SinR family protein: antibody replacements and predicted binding

The target is a SinR family protein from Cystobacterineae, possibly a single domain of it.

Target sequence: MFYVTYDLRAPGKNYESLWGRLAALGAKRVLESVWAVSVTGTATDVYNHLVPYIDNNDRLLVVNSADSTWTGRTVLADPRTV

Starting antibody Fv, with heavy and light chains each numbered sequentially: VH: QVQLVQSGAEVKKPGSSVKVSCKASGGRNTGLNVSWVRQAPGQGLEWMGWIIAEADKTNYAQKFQGRVIITADESSNTAYMELNSLKSEDTAVYYCAKEAKASIDLSSSSDIPGLGIWGQGTMVTVSS VL: DIVLTQTPLSLPVSLGDQASISCRSSQSLLHKNGNTYLHWYLQKPGQSPKLLIYKVSNRFSGVPDRFSGSGSGTDFTLKISRVEAEDLGVYFCSQVTESLRLTFGAGTKLELK

This is the structural model for those sequences.
């Protein structure tokens, strides 16, 4: 399982293609800018699949969650449902 | 294998509304990123809009802006398209469609953009 | 919106012929990320459309290698090297913008002479 988080640095830019790619992978939105995704591969593989859909100014971080443990408050979705 | 199953045919009067459902089933939980496309008898394909349910986003074709409402119910894995103020020229087959998933193994695969999975279509007839 | 113009609108063939269908866009389909989201669909009589080719030249799963796509910028072509009976129907090109807005060409009917 991976967590994908981003800082989108251009107000008014189109990020629908990024969200569309995340949804197509079966990702779930955990926080406004944090998604959980269950795919086979490395964190770099996930990063490379998503980087074409962000702008040069944006920030993207992918974290591999080895044991799928998490703790949170008022999340939008349970990341283990991925 | 993901399948999209749509609600049955409908006959409507001008000025009324129709709401077509599209249930995704089979395969693993892939969410509701669904496009709606219609086809009038003997005519081509016309994109109406899409929903990305996980992002709470919709986008509508200009022609349908203000008349179409696309929604989703994630708990039932079902998307809906509602078309209001129906006219006879709205007589068409209405399709839902989504992207096919290339692979869950990203080390060896890329995305398959395009509408790889289609519902069976729902005939909506608008007549007096 | 981006307009896609398909030619011809009707293409009569004999089985075994090579077929070629053109799709021309009103503006370049090259995205900032270097991809071109130009796709081809086949709709057989009484059926839903099926994806054939995605991103100009990639065959979708189960599509025979007699189908090939090519092109760039504004000009795109779908070719069938040897037409079979199962290939008859209407072919549509489509494009997707960077903001995910779709348009379709008017269609090309591949039919027997």
């Amino acid at each position: 399982m991976f967590y994908v988080t981003y800082d989108l640095r251009a107000p008014g830019k189109n990020y629908e293609s990024l969200w569309g790619r995340l949804a197509a992978l079966g990702a779930k939105r955990v926080l406004e800018s944090v998604w959980a995704v269950s795919v086979t591969g490395t964190a770099t593989d996930v990063y490379n699949h998503l980087v074409p859909y962000i702008d040069n100014n944006d920030r993207l971080l992918v974290v591999n969650s080895a044991d799928s443990t998490w703790t949170g408050r008022t999340v939008l979705a349970d990341p283990r449902t991925v | 294998q993901v399948q999209l199953v749509q609600s049955g045919a409908e006959v409507k009067k001008p000025g009324s509304s129709v709401k077509v459902s599209c249930k995704a089933s089979g395969g693993r939980n892939t969410g509701l990123n669904v496009s709606w496309v219609r086809q009038a008898p003997g005519q081509g394909l016309e994109w109406m809009g899409w929903i990305i349910a996980e992002a709470d986003k919709t986008n509508y074709a200009q022609k349908f802006q203000g008349r179409v409402i696309i929604t989703a119910d994630e708990s039932s894995n079902t998307a809906y398209m509602e078309l209001n103020s129906l006219k006879s020229e709205d007589t068409a087959v209405y399709y839902c469609a989504k992207e096919a998933k290339a692979s869950i193994d990203l080390s060896s695969s890329s995305d398959i953009p395009g509408l790889g999975i289609w519902g069976q279509g729902t005939m909506v007839t608008v007549s007096s | 919106d981006i307009v896609l113009t398909q030619t011809p609108l009707s293409l009569p063939v004999s089985l075994g012929d090579q077929a070629s269908i053109s799709c021309r866009s009103s503006q370049s389909l090259l995205h900032k990320n270097g991809n071109t989201y130009l796709h081809w669909y086949l709709q057989k009589p009484g059926q839903s459309p099926k994806l054939l080719i995605y991103k100009v030249s990639n065959r979708f799963s189960g599509v025979p290698d007699r189908f090939s796509g090519s092109g760039s910028g504004t000009d795109f072509t779908l070719k069938i090297s040897r037409v079979e009976a199962e290939d008859l129907g209407v072919y549509f090109c489509s494009q997707v913008t960077e903001s995910l807005r779709l348009t379709f060409g008017a269609g090309t009917k591949l039919e027997l002479k």

All structures and outcomes here are computed, and none has been confirmed by experiment.

1. Is R to N at heavy 28, with N to Q at heavy 29, a predicted upgrade over the starting design? Result: No, it's a sideways move. In CDR-H1, heavy R28 only grazes target V82, and heavy N29 grazes target G26 and T81. Neither replacement keeps a steady contact, so these touches seem dispensable. The start remains the running best.

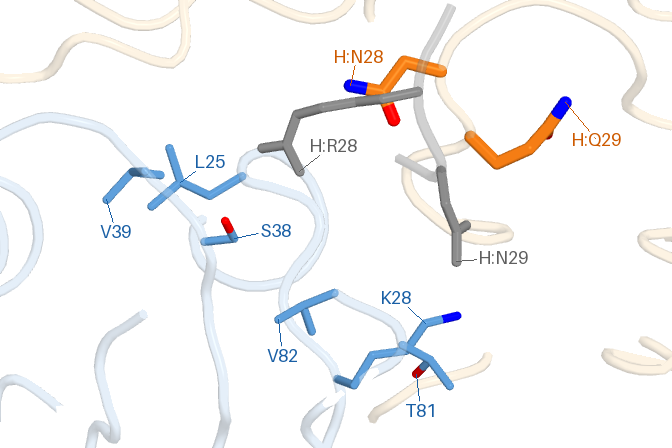
Heavy R28 to N and N29 to Q near target K28, T81 and V82, with old side chains gray, new ones orange and target residues blue. Throughout, dashed lines are the polar contacts of just the one model drawn; a bond that most other predictions lack is treated as absent in the text.

2. Does D to R at heavy 105, with D to Q at heavy 111, reduce predicted binding? Result: Yes, it reduces it. In CDR-H3, heavy D105 rests against target T40, and heavy D111 forms a salt bridge with target R21. The mutant cannot be placed reliably. Losing an acid beside that arginine may contribute, though either replacement could be responsible.

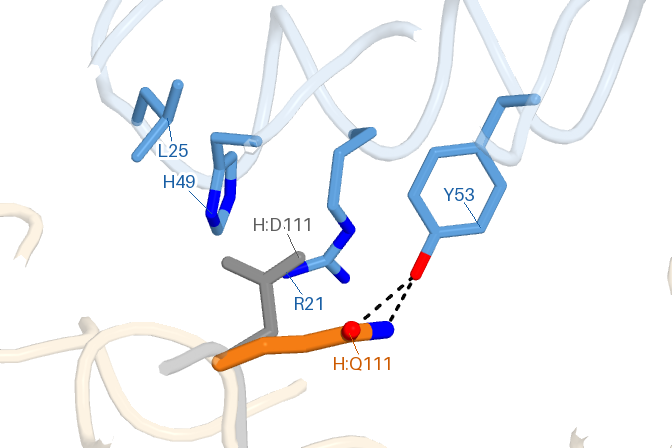
Heavy D111 to Q, with target R21, H49 and Y53.

3. Is there any predicted benefit from N to G at heavy 29, with S to D at heavy 110? Result: No benefit, no harm. Heavy G29 still brushes target G26, while heavy 110 loses its faint touch on target H49. Heavy D111 gains a hydrogen bond to target Y53, but the running best is unchanged.

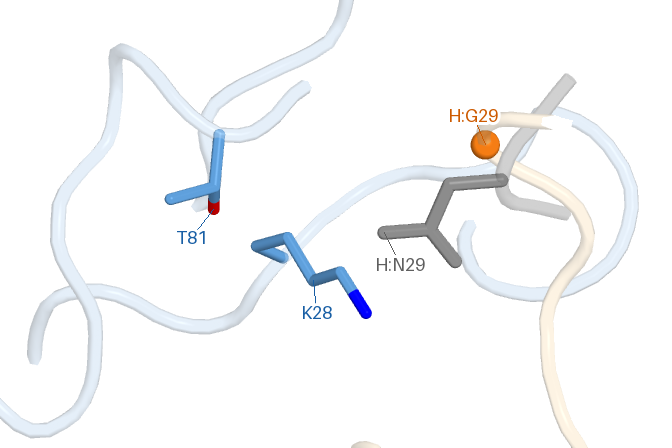
Heavy N29 to G, with target K28 and T81.

4. Is T to I at heavy 30, with A to F at heavy 55, likely to strengthen binding? Result: No, it probably weakens it. Heavy T30 has no steady contact. Heavy A55, in CDR-H2, nestles against target W19 and W35, its backbone bonding to target R29. The mutant's placement is uncertain, perhaps because a phenyl ring fits poorly where a methyl group sat.

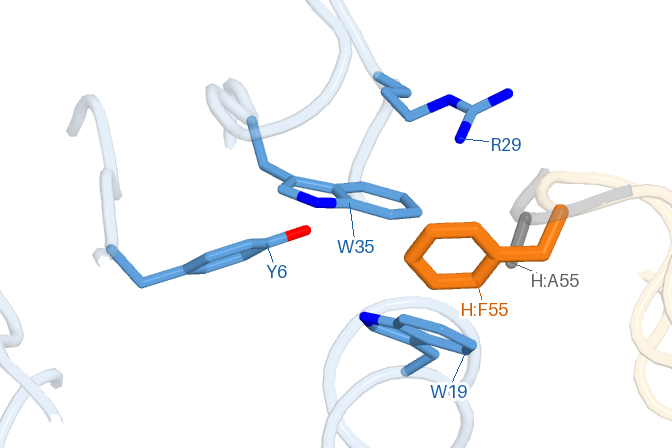
Heavy A55 to F, with target W19, R29 and W35.

5. Is K to M at heavy 57, with E to D at heavy 99, a predicted upgrade over the running best? Result: No, it's a downgrade. Heavy K57 lies against target W19, and heavy E99 pairs with target R21. One replacement removes a charge and the other shortens an acid's reach, but no dependable structure shows which matters.

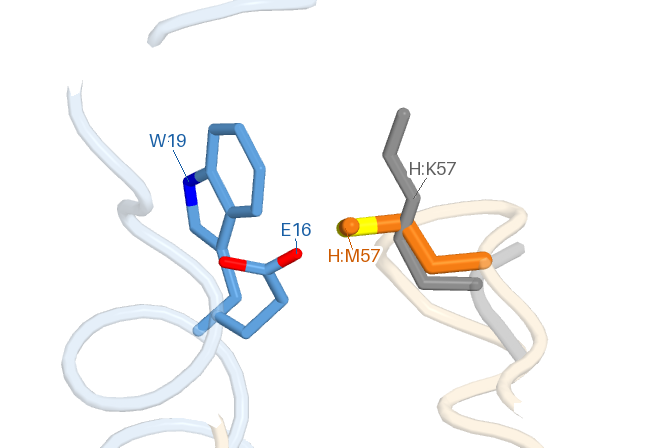
Heavy K57 to M, with target E16 and W19.

6. Does N to F at heavy 33, with P to Q at heavy 113, reduce predicted binding? Result: No, it increases it. Heavy N33 only skims target G20 and A23, whereas F33 settles on G20. Glycine leaves a helix surface open, which plausibly suits a flat ring. Heavy 113 has no steady contact either way, but could affect loop shape. Hydrogen bonds also change hands: target R29 passes from heavy A55 to heavy E54, and target Y53 from light Y37 to heavy D111. This mutant becomes the running best.

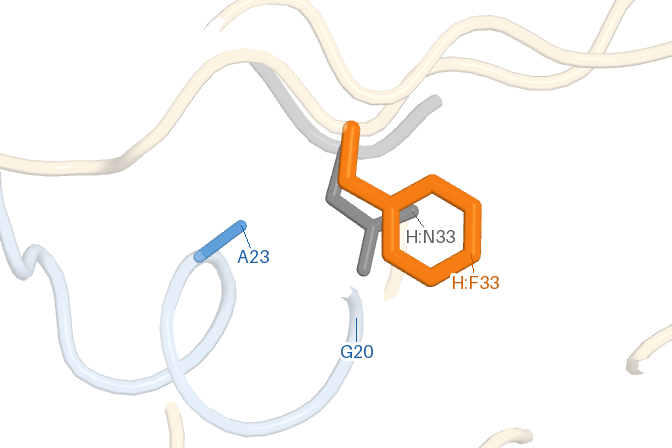
Heavy N33 to F, with target G20 and A23.

7. Is there any predicted benefit from G to L at heavy 31, with I to F at heavy 52? Result: None. It's a major liability. Heavy G31 lightly touches target A23 and G26, and heavy I52 fits against target W19 and G20. Both replacements add bulk beside the same helix, so crowding is plausible, though the mutant has no trustworthy placement to confirm it.

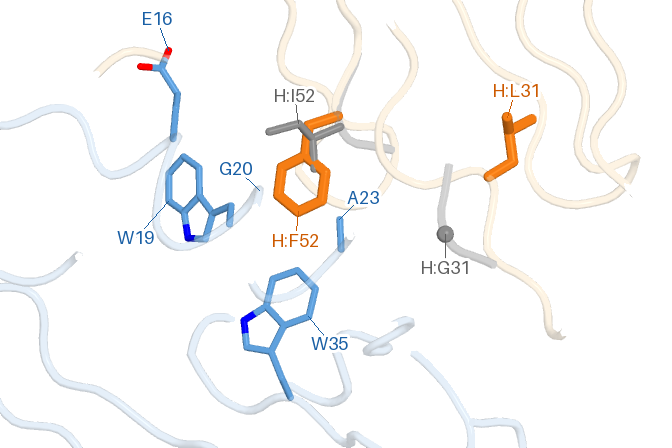
Heavy G31 to L and I52 to F, with target W19, G20 and A23.

8. Is E to G at heavy 99, with S to K at light 99, likely to strengthen binding? Result: No, it probably weakens it. Light K99, in CDR-L3, meets target N14 more fully than serine does, but glycine gives up the salt bridge to target R21. Heavy D105 and L106 also lose their hold on target T40, suggesting that CDR-H3 shifts unfavorably.

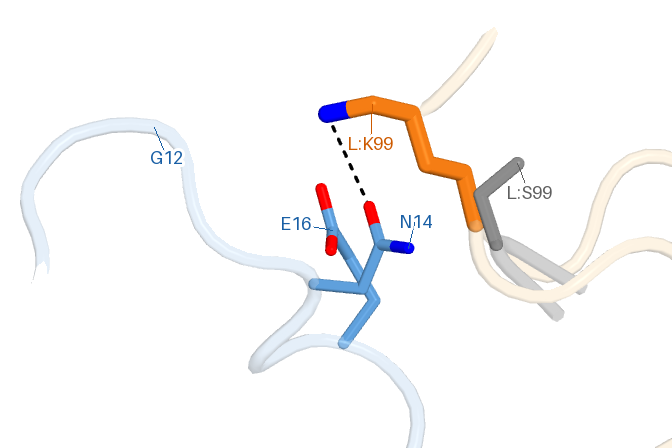
Light S99 to K, with target N14 and E16.

9. Is G to N at heavy 31, with I to R at heavy 104, a predicted upgrade over the running best? Result: Yes, it's an upgrade. Where glycine made only glancing contact, heavy N31 sits against target A23 and hydrogen-bonds to its backbone. Heavy R104 keeps isoleucine's main-chain bond with target T40 and adds bonds to target S38, including its backbone. Both side chains offer hydrogen-bond donors that their predecessors lack, so either may help. This mutant becomes the running best.

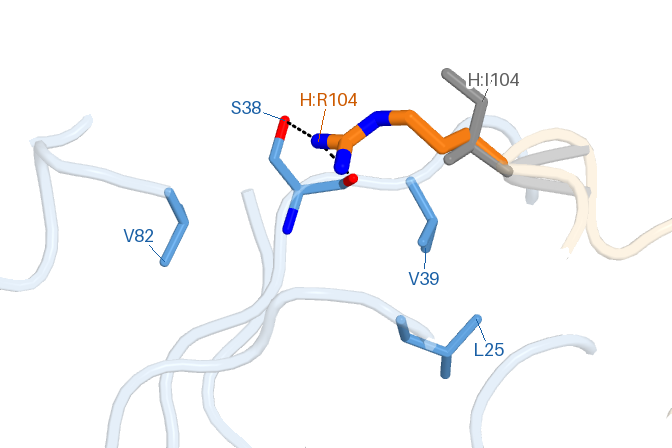
Heavy I104 to R, with target S38 and V39.

10. Does T to I at heavy 30, with S to D at heavy 110, reduce predicted binding? Result: No, it increases it. Neither original residue has a steady contact. Now heavy I30 grazes target K28, and the backbone of heavy D110 bonds to target R21. Heavy S109 also bonds to R21 as heavy E99 loses its salt bridge, and heavy A102 gains a main-chain bond with target A24 and contact with target L25. A resettled CDR-H3 may explain the gain, although D110 brings none in mutant 3, in a different background. Both replacements join the running best.

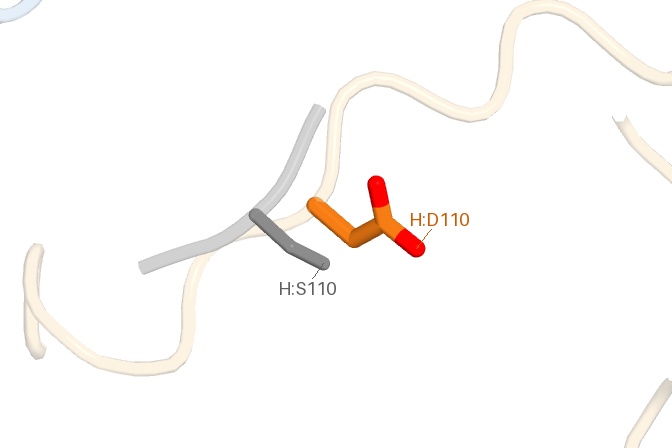
Heavy S110 to D, with no target residue near enough to be drawn.

11. Is there any predicted benefit from A to W at heavy 55, with R to L at heavy 104? Result: None. It's a severe liability. Heavy W55 keeps alanine's contacts with target W19 and W35 and adds target R29, but heavy I52 loses W19. Heavy L104 retains target V39 and T40 but cannot hydrogen-bond to the backbone of target S38. As in mutant 4, a ring at heavy 55 may be too large.

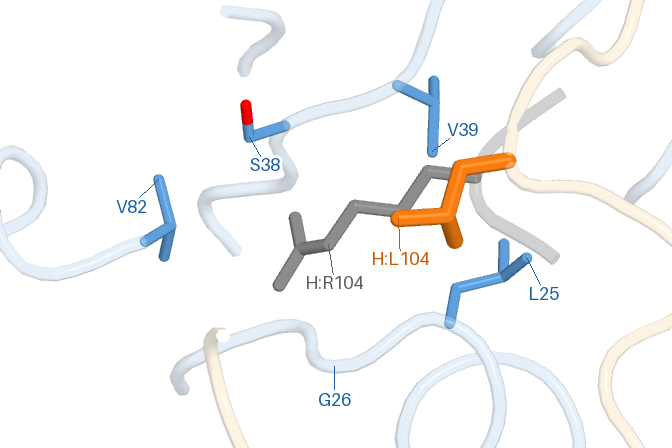
Heavy R104 to L, with target S38 and V39.

12. Is N to F at heavy 29, with L to Y at light 100, likely to strengthen binding? Result: No, it's probably neutral. Heavy 29 loses its contact with target V82. Light Y100 keeps leucine's contacts with target E16 and S17, extends to target G20 and R21, and hydrogen-bonds to S17 and R21. Heavy A102 lets go of target A24 and L25, which may offset those gains. The running best stands.

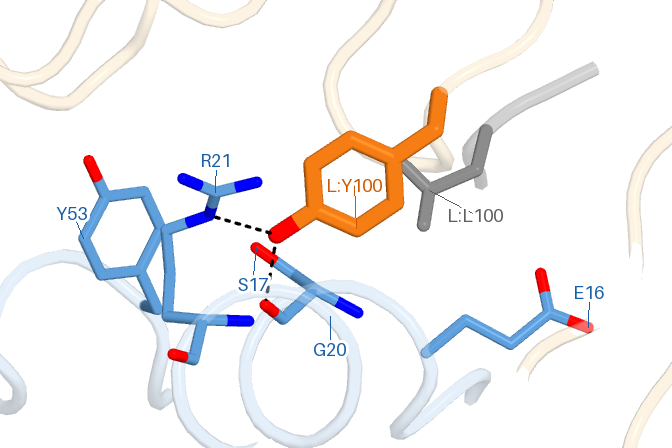
Light L100 to Y, with target E16, S17, G20 and R21.

13. Is F to V at heavy 33, with K to I at heavy 57, a predicted upgrade over the running best? Result: No, it's a downgrade. Heavy V33 no longer covers target G20 and merely brushes target A23, presumably lacking the ring's reach. Heavy I57 meets target W19 as lysine does, but heavy I52 loses W19 and heavy N31 loses its bond to A23.

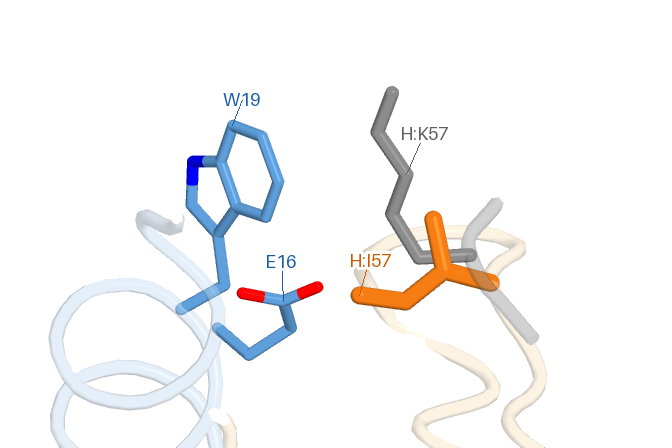
Heavy K57 to I, with target E16 and W19.

14. Does I to W at heavy 52, with S to T at light 99, reduce predicted binding? Result: Yes, it reduces it sharply. Heavy I52 contacts target W19, and light S99 contacts target N14. No convincing complex emerges for the mutant. Together with mutant 7, this suggests little room for a ring at heavy 52, though neither tests it alone.

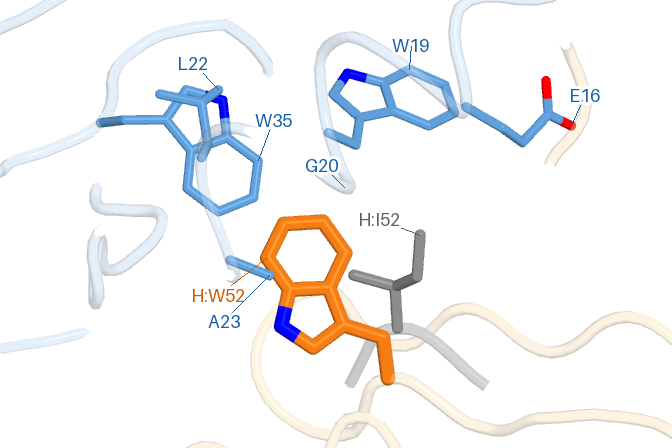
Heavy I52 to W, with target W19, G20 and A23.

15. Is there any predicted benefit from D to M at heavy 56, with L to F at light 100? Result: None. It's a liability. Heavy 56 loses a faint touch on target R29. Light F100 reaches beyond target E16 and S17 to G20 and R21, as tyrosine does, but without the hydrogen bonds, and heavy A102 again loses target A24 and L25. The missing hydroxyl or the lost acid could explain the difference from mutant 12.

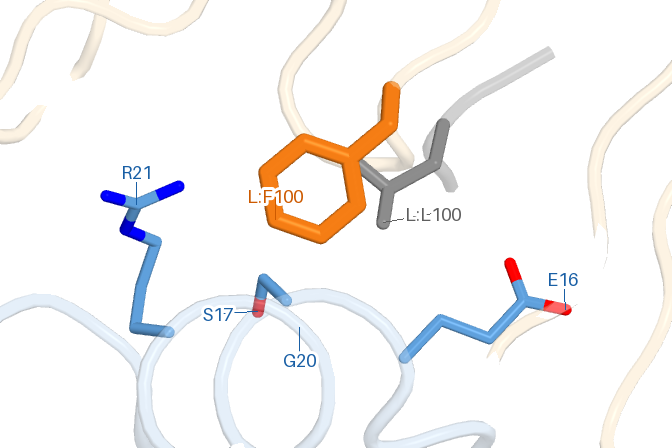
Light L100 to F, with target E16, S17, G20 and R21.

16. Is N to W at heavy 29, with K to L at heavy 101, likely to strengthen binding? Result: No, it's probably neutral. Heavy W29 keeps target V82 and adds target S38. Heavy L101 lies against target A24 and L25, a nonpolar patch that lysine hardly reaches. However, heavy A102 loses those same partners, so the change looks like an even trade and is not carried forward.

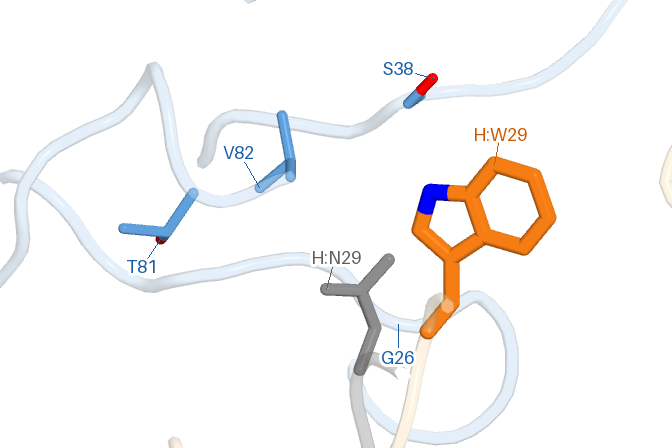
Heavy N29 to W, with target S38, T81 and V82.

17. Is N to G at heavy 31, with R to N at heavy 104, a predicted upgrade over the running best? Result: No, it's a downgrade. Heavy G31 loses the hydrogen bond to target A23. Heavy N104 keeps the main-chain bond with target T40 but loses target S38 and V39, apparently being too short. This supports the value of the pair from mutant 9 without separating their contributions.

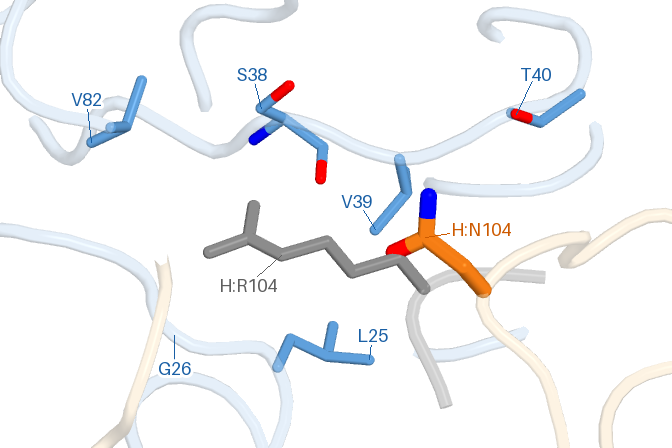
Heavy R104 to N, with target S38, V39 and T40.

The best design overall is mutant 10, which carries heavy I30, N31, F33, R104, D110 and Q113. Its predicted binding is far better than the start's, with moderate confidence in the modelled interface.

Final sequence: VH: QVQLVQSGAEVKKPGSSVKVSCKASGGRNINLFVSWVRQAPGQGLEWMGWIIAEADKTNYAQKFQGRVIITADESSNTAYMELNSLKSEDTAVYYCAKEAKASRDLSSSDDIQGLGIWGQGTMVTVSS VL: DIVLTQTPLSLPVSLGDQASISCRSSQSLLHKNGNTYLHWYLQKPGQSPKLLIYKVSNRFSGVPDRFSGSGSGTDFTLKISRVEAEDLGVYFCSQVTESLRLTFGAGTKLELK

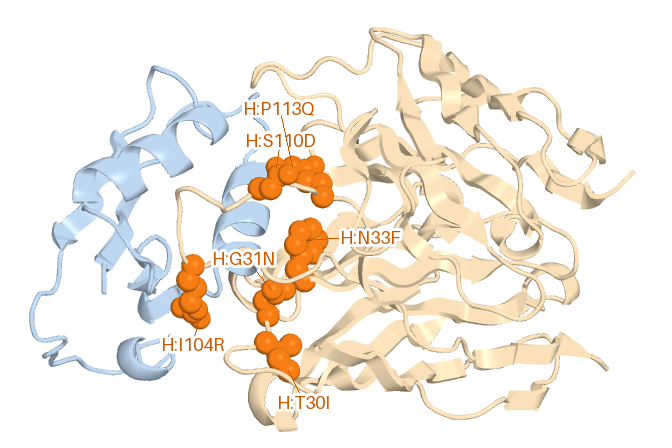
The final complex, with the target pale blue, the binder pale orange and side chains that differ from the start as orange spheres.

The predictions favor a close fit along the target helix bearing W19, G20 and A23: a small polar side chain at heavy 31, an aromatic ring at heavy 33, and the original I52, A55 and K57 of the heavy chain around target W19. In CDR-H3, they favor a long hydrogen-bond donor at heavy 104 for target S38, with main-chain bonds from heavy 102 and 104 to target A24 and T40. Heavy L106, never varied, supplies nonpolar contact with target V39, V46 and H49, while the polar run of heavy S109, D110 and D111 meets target R21 and Y53.

Heavy 29 appears tolerant, and rings at light 100 add contacts without a predicted gain. The predictions argue against rings at heavy 52 or 55, shortening heavy F33 or R104, and replacing heavy K57, E99 or D111. Since every mutant pairs two replacements, each single-position preference remains an inference.